# A minibinder for a nuclear transport factor 2 family protein from Mycobacteriales

Target sequence: MVARHVVHEVDGAIPELMGTLEPTPVYHFWGATQPRSADGAQAVEDHYRSLIATGKNRLEFHISRVVTDDRHVVTEGDFHFVYSGAQVDDLPTVPALPVDPSGWYLVAMHCLIVWPISENGLIEGEDVFAGEWPRILRAIDPGELSHMGLPSRSA

Starting binder: QVFLLYESKGKTLMIIVGRDYIEIKFGDFKKTIDLSKVKSKEELDEELKKISEELKKKFGLDVKLSLDEDGNLVVDIILNGKIARFVFLRR

Modelled complex:
């Protein structure tokens, strides 16, 4: 179910994405970022609509570990995102390289996620432990990682 | 070891990445690549391409297996013209 959930997230298909969840999902976000939660279907849907509106649903998952039992999936790895230079400037960390606000940057964030799974095989929520604030890997051209769904900055 | 489970077409695609092997299963379909016997990145990439083509030909499964420039396995799951990319980092 987790891989299918990520596929729908990248696609931006809200109904299909919500269909991988139990009716009353609970998300928690902890770690280096500011802690927050999303409790219930509407809050989780709003969370995903915000990700889609800001382009943050357009991700790759670089997987280091998967651990499972019959009620949990635990994933550890780097999420890769594309940030604008302006989004990078909003981070509290000092960039490793000069940032052009009009540019595009590949960033990574190491996360551990616990995915509680129901008896019906649906996702009950996500407990996201961000190990770091997003860090710049490199500058990119918008077409370089087209599978990540980047809108063109300019025609 | 690191693995992916993806449900499609009434079966489950399982990709297992071990230290010395890659295993791909889809129902009764099974391919195992012994990494200790692969002579080059190009040879491995060609093996992965053949497996991707076979999965598409036999089952209509729209999945691409390839390598990135660091030699990590890349699994692209294609749905509605969009790609969800999973990269399996080497240990």
């Amino acid at each position: 179910m987790v891989a299918r959930h990520v596929v729908h997230e990248v696609d931006g298909a809200i109904p299909e994405l919500m269909g991988t969840l139990e009716p009353t999902p609970v998300y928690h976000f902890w770690g280096a970022t500011q802690p927050r939660s999303a409790d219930g279907a509407q809050a989780v849907e709003d969370h995903y609509r915000s990700l889609i509106a800001t382009g943050k649903n357009r991700l790759e998952f670089h997987i280091s570990r998967v651990v499972t039992d019959d009620r949990h999936v635990v994933t550890e790895g780097d999420f890769h995102f594309v940030y604008s230079g302006a989004q990078v400037d909003d981070l509290p960390t000092v960039p490793a390289l000069p940032v052009d606000p009009s540019g595009w940057y590949l960033v990574a964030m190491h996360c551990l996620i616990v995915w509680p799974i129901s008896e019906n095989g649906l996702i009950e929520g996500e407990d996201v432990f961000a190990g770091e604030w997003p860090r710049i890997l490199r500058a990119i051209d918008p077409g370089e990682l087209s599978h990540m769904g980047l809108p063109s900055r300019s025609a | 070891q690191v693995f992916l489970l993806y449900e499609s077409k009434g079966k489950t695609l399982m990709i297992i990445v071990g230290r010395d092997y890659i295993e791909i299963k889809f129902g009764d379909f099974k391919k195992t690549i012994d990494l200790s016997k692969v002579k080059s990145k190009e040879e491995l990439d060609e093996e992965l391409k053949k497996i991707s083509e076979e999965l598409k030909k036999k089952f209509g499964l729209d999945v691409k297996l390839s390598l990135d420039e660091d030699g990590n396995l890349v699994v692209d799951i294609i749905l509605n013209g969009k790609i969800a990319r999973f990269v399996f980092l080497r240990r």

All structures and binding effects described here are computed predictions rather than measurements.

## Binder strands 1, 6 and 7

Round 1 tries L5F+F88D, and predicted affinity holds about steady. Binder position 5 only grazes the target with either side chain. F88 rests against the target's I63, which D88 hardly reaches. Binder V2 and F86 also lose I63 while F3 picks it up, so the contacts shift without an evident net gain. The starting design remains the current lead.

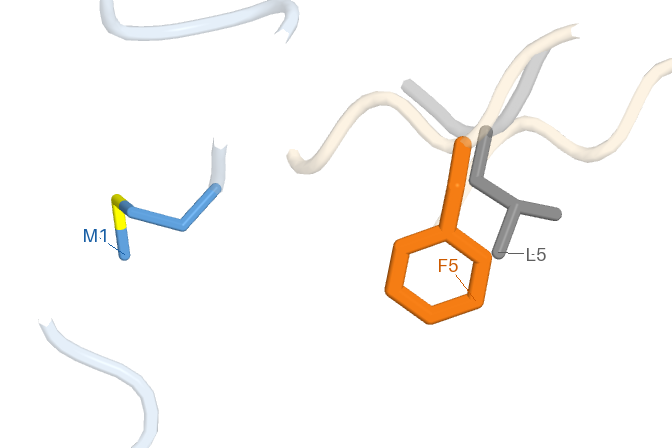
L5F near target M1, with the old side chain in gray, the new one in orange and target residues in blue. Only one of the repeated predictions is pictured each time, with dashes for its possible hydrogen bonds; the discussion ignores those that don't recur across predictions.

In round 2, E7T+R85E sharply weakens predicted binding and is dropped. Binder E7 hydrogen-bonds to the backbone of target M1, and binder R85 forms a salt bridge with target E60. The variant cannot be placed reliably, but threonine may be too short for the first interaction, and glutamate would put like charges together at the second.

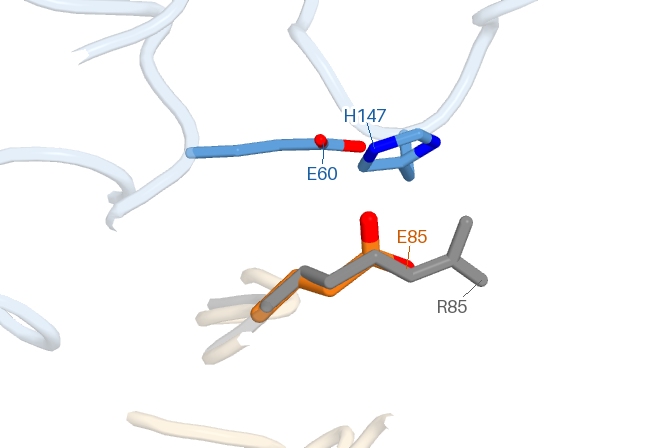
R85E overlaid on the earlier design's pose, with target E60 and H147.

Round 3 brings I77A+N80Q, and modelled affinity turns out lower, so the lead stands. Binder I77 covers the helix residue V7 of the target, while the binder's loop residue N80 hydrogen-bonds to target D11. Alanine offers less nonpolar surface and glutamine lengthens the polar arm. Either could hurt, though the new pose is too uncertain to tell.

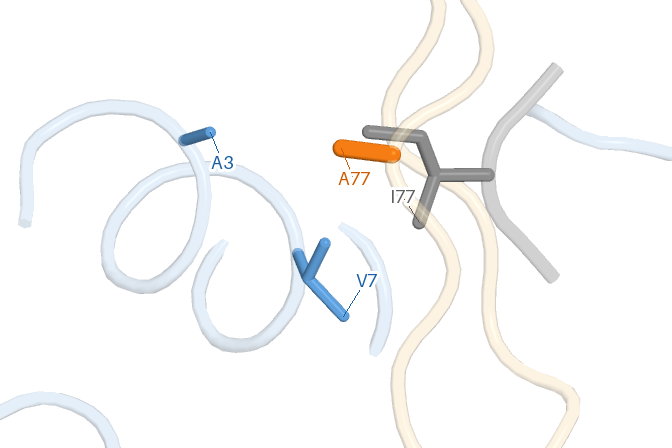
I77A with target A3 and V7.

For L5I+R85Y in round 4, the prediction is a decrease in binding, and the pair is discarded. Again there is no trustworthy pose. Since binder L5 scarcely meets the target, the likelier cause is losing the positive charge opposite target E60. That fits round 2, although neither round changes R85 alone.

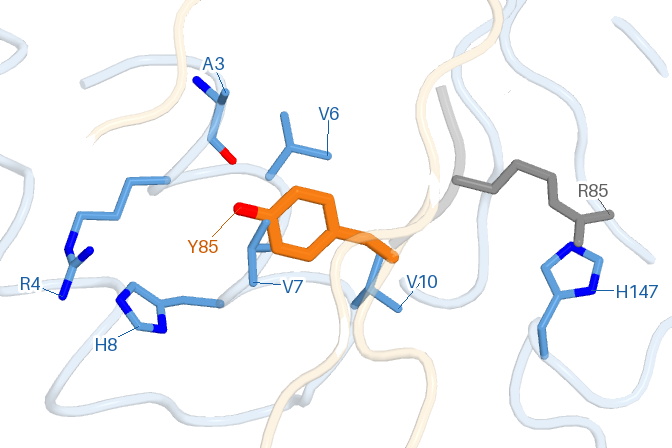
R85Y overlaid on the earlier design's pose, with target H147 and helix residues including V7 and V10.

With F88L in round 5, the binder is expected to bind more tightly, and this becomes the current lead. Leucine keeps the contact with target I63. Binder F86 trades I63 for target V7, and binder V2 gains target S64. My inference is that the smaller, still hydrophobic side chain lets its neighbors settle more favorably.

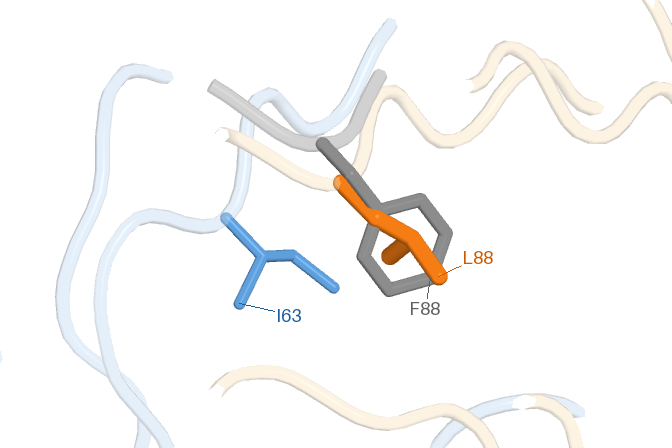
F88L with target I63.

## Contacts with the target helix and strand edge

Round 6's F86D variant is predicted to be a much weaker binder than the current lead and is set aside. Binder F86 spans A3, V6 and V7 on the target's helix and F61 on its strand. No dependable pose emerges with aspartate, which would probably leave that nonpolar patch unfilled and bury a charge there.

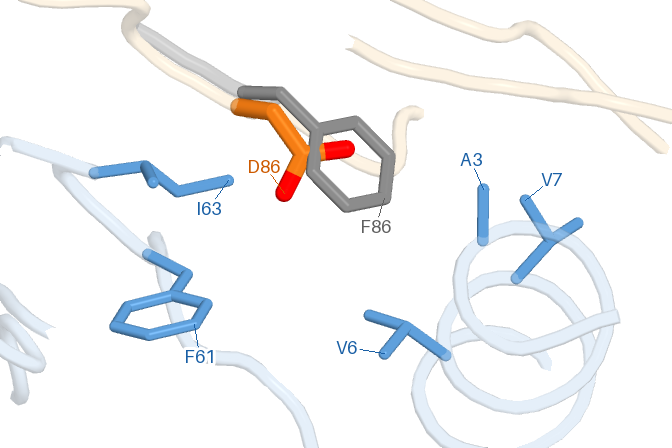
F86D with target A3, V6, V7, F61 and I63.

Under I77N+R91N in round 7, predicted affinity falls steeply, and the lead is unchanged. Binder I77 lies against target V7. Binder R91 hydrogen-bonds to the backbone of target S64, but also sits near the like-charged target R65. The variant's placement is unresolved. As in round 3, I suspect the loss of hydrophobic cover over V7, though the second replacement may contribute.

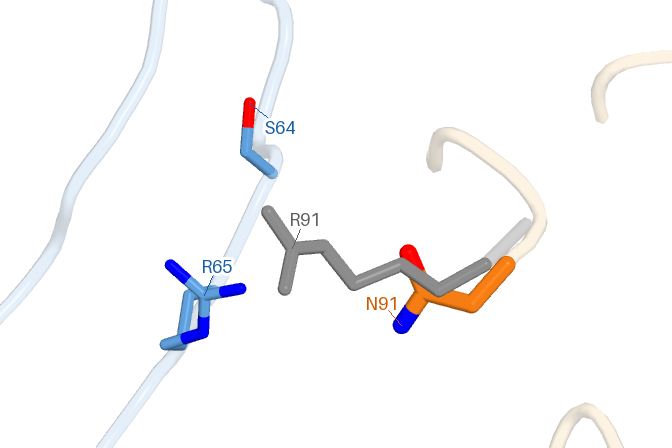
R91N with target S64 and R65.

In round 8, Y6D weakens modelled binding and is not kept. Binder Y6 lies across target A3, R4 and V7 and hydrogen-bonds to R4. Aspartate only brushes R4, and binder V2 and F3 lose contacts too. An acid near an arginine looks attractive, but apparently cannot replace the ring's broad coverage.

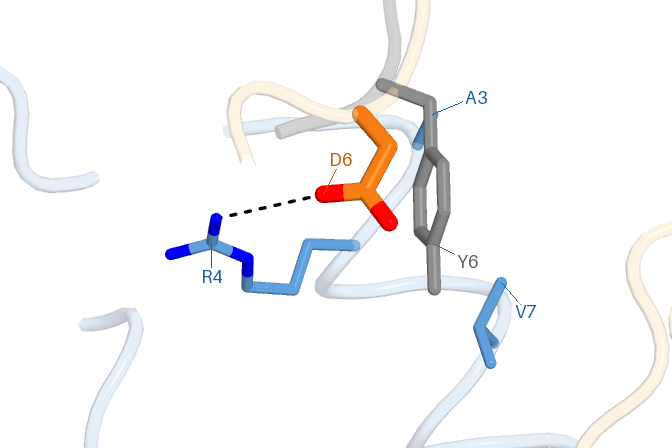
Y6D with target A3, R4 and V7.

Round 9 tests K82Y+V87L, and predicted affinity comes out lower, so neither carries forward. Binder K82 hydrogen-bonds to the backbone of target D11. Tyrosine gives up that bond but touches target D11, R58 and P151. Binder L87 preserves valine's backbone bonds to target F61 and I63 and its contact with H62. Leucine generally favors strands less than valine does, but the contacts don't settle the cause.

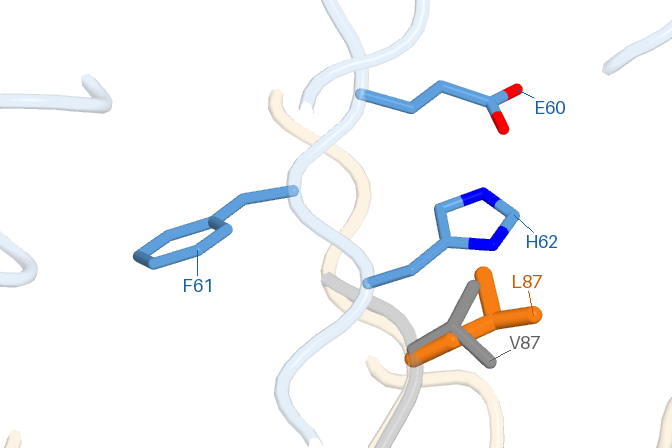
V87L with target E60, F61 and H62.

For K64N+L79Y in round 10, the computed result is an increase in binding, making this the current lead. Binder position 64 has no consistent target contact before or after. Binder L79 reaches only target V7, whereas Y79 extends over V7, H8 and D11. A ring with a polar tip plausibly suits this partly polar stretch of helix, although L79Y is never tested alone.

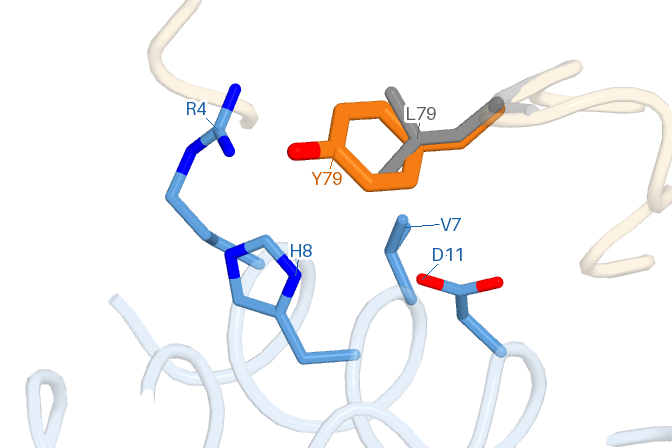
L79Y with target R4, V7, H8 and D11.

## Binder position 5 and the C-terminus

With L5Y+R91Q in round 11, the binder is expected to hold on more tightly, and both replacements join the lead. Binder Y5, like leucine, just skims target A3. Binder R91 has no stable contact in the preceding lead, while Q91 hydrogen-bonds to the backbone of target S64. Removing a positive charge near target R65 might also help.

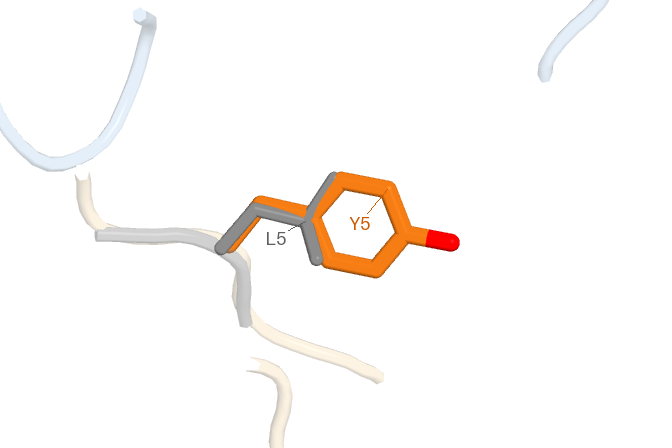
L5Y, with no target residue close enough to be drawn.

Round 12's Y5Q+Q91M variant is predicted to bind about as well as the current lead, which stays. Binder Q5 remains peripheral, and M91 loses the bond to target S64 at no apparent cost. That bond is therefore a doubtful explanation for round 11. Charge removal fits both rounds, but remains a guess.

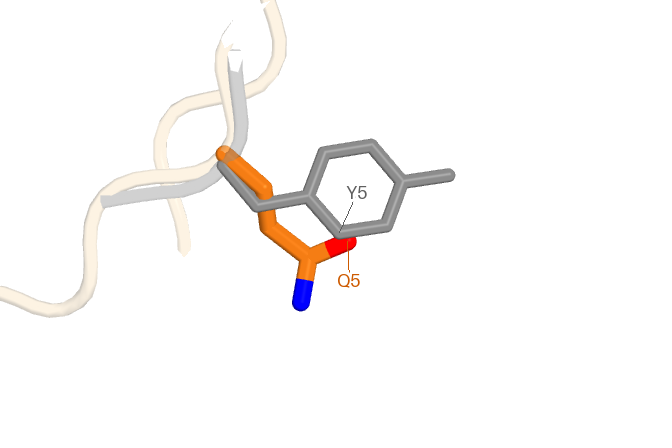
Y5Q, with no target residue near enough to appear.

## Along the target strand

Under F3G+L88A in round 13, predicted affinity drops heavily, and the pair is rejected. Binder F3 covers target V66 and T68, and binder L88 meets target I63. Glycine and alanine keep only faint contact, and binder Q1 loses its backbone bond to target V66. Lost nonpolar surface is the likely cause, perhaps compounded by glycine loosening strand 1.

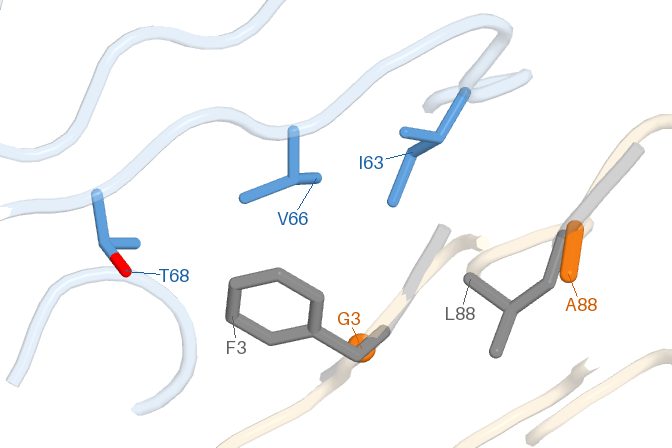
F3G+L88A with target I63, V66 and T68.

In round 14, K82G+L89I strengthens predicted binding and takes over as the lead. Glycine gives up binder K82's salt bridge to target D11. Binder I89 keeps leucine's backbone bond to target I63 and its contacts with I63 and S64, but loses H62. These losses don't explain the gain. Isoleucine's preference for extended backbones may help the strand pairing.

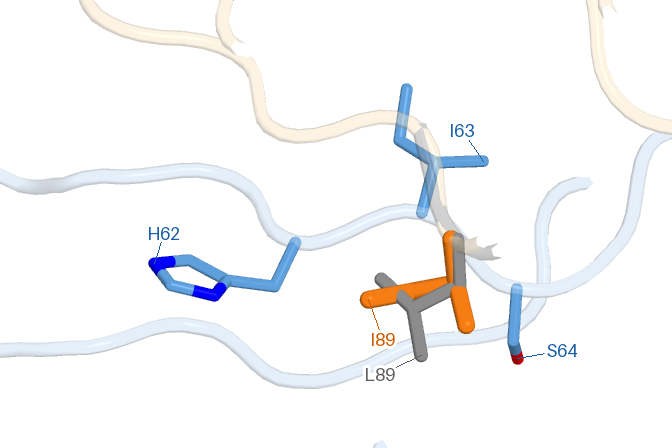
L89I with target H62, I63 and S64.

Round 15 tries V87I+L88H, and modelled affinity ends up far lower, so the lead stays. Binder I87 retains valine's contacts and adds target E60, but the more polar H88 hardly reaches target I63. Binder Q1 and V2 also lose their hold on the target strand, despite some new contacts elsewhere. Losing leucine looks the likelier cause, though neither replacement is isolated.

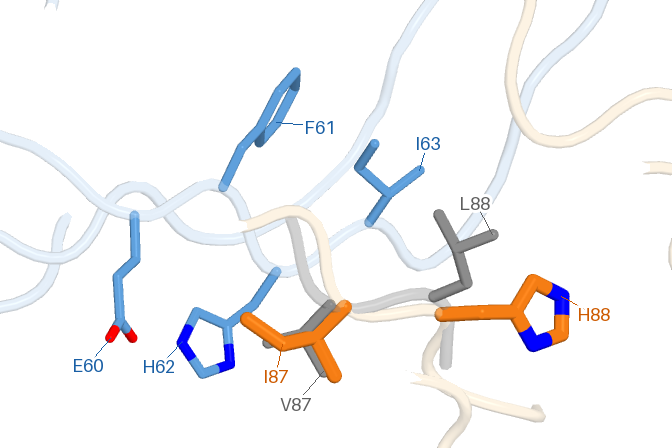
V87I+L88H with target E60, F61, H62 and I63.

## The full interface

The best design comes from round 14 and carries L5Y+K64N+L79Y+K82G+F88L+L89I+R91Q. It is predicted to bind far better than the start, with a confidently modelled interface.

Final binder: QVFLYYESKGKTLMIIVGRDYIEIKFGDFKKTIDLSKVKSKEELDEELKKISEELKKKFGLDVNLSLDEDGNLVVDIIYNGGIARFVLIRQ

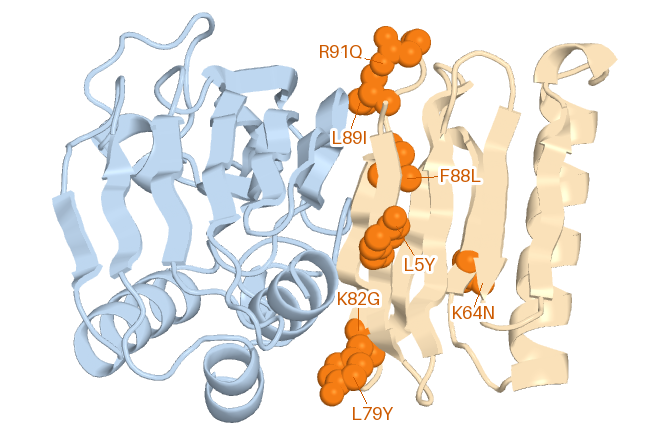
The final complex, with the target in pale blue, the binder in pale orange and side chains that differ from the start as orange spheres.

The predictions favor a binder that pairs with the target's strand while covering the adjacent helix. Binder R85, V87 and I89 make the backbone bonds to target F61 and I63, and binder Q1 pairs with target V66.

On the helix, single replacements support aromatic rings over aspartate at binder positions 86 and 6. Paired replacements suggest a sizeable hydrophobic residue at 77 over target V7, and tyrosine at 79 reaching toward target H8 and D11. Binder E7 and N80 supply hydrogen bonds to target M1 and D11, though their individual worth is untested.

Along the strand, the models favor arginine at binder 85 opposite target E60 and, more tentatively, phenylalanine at 3 over target V66 and T68. Leucine is the preferred choice at 88 against target I63, although the aspartate variant fares about as well as the original phenylalanine. Binder positions 5 and 91 appear tolerant, and the salt bridge from 82 seems dispensable.

The predictions argue against shrinking the nonpolar side chains that cover the helix, putting a charge into the patch beneath binder F86, or facing target E60 with another acid.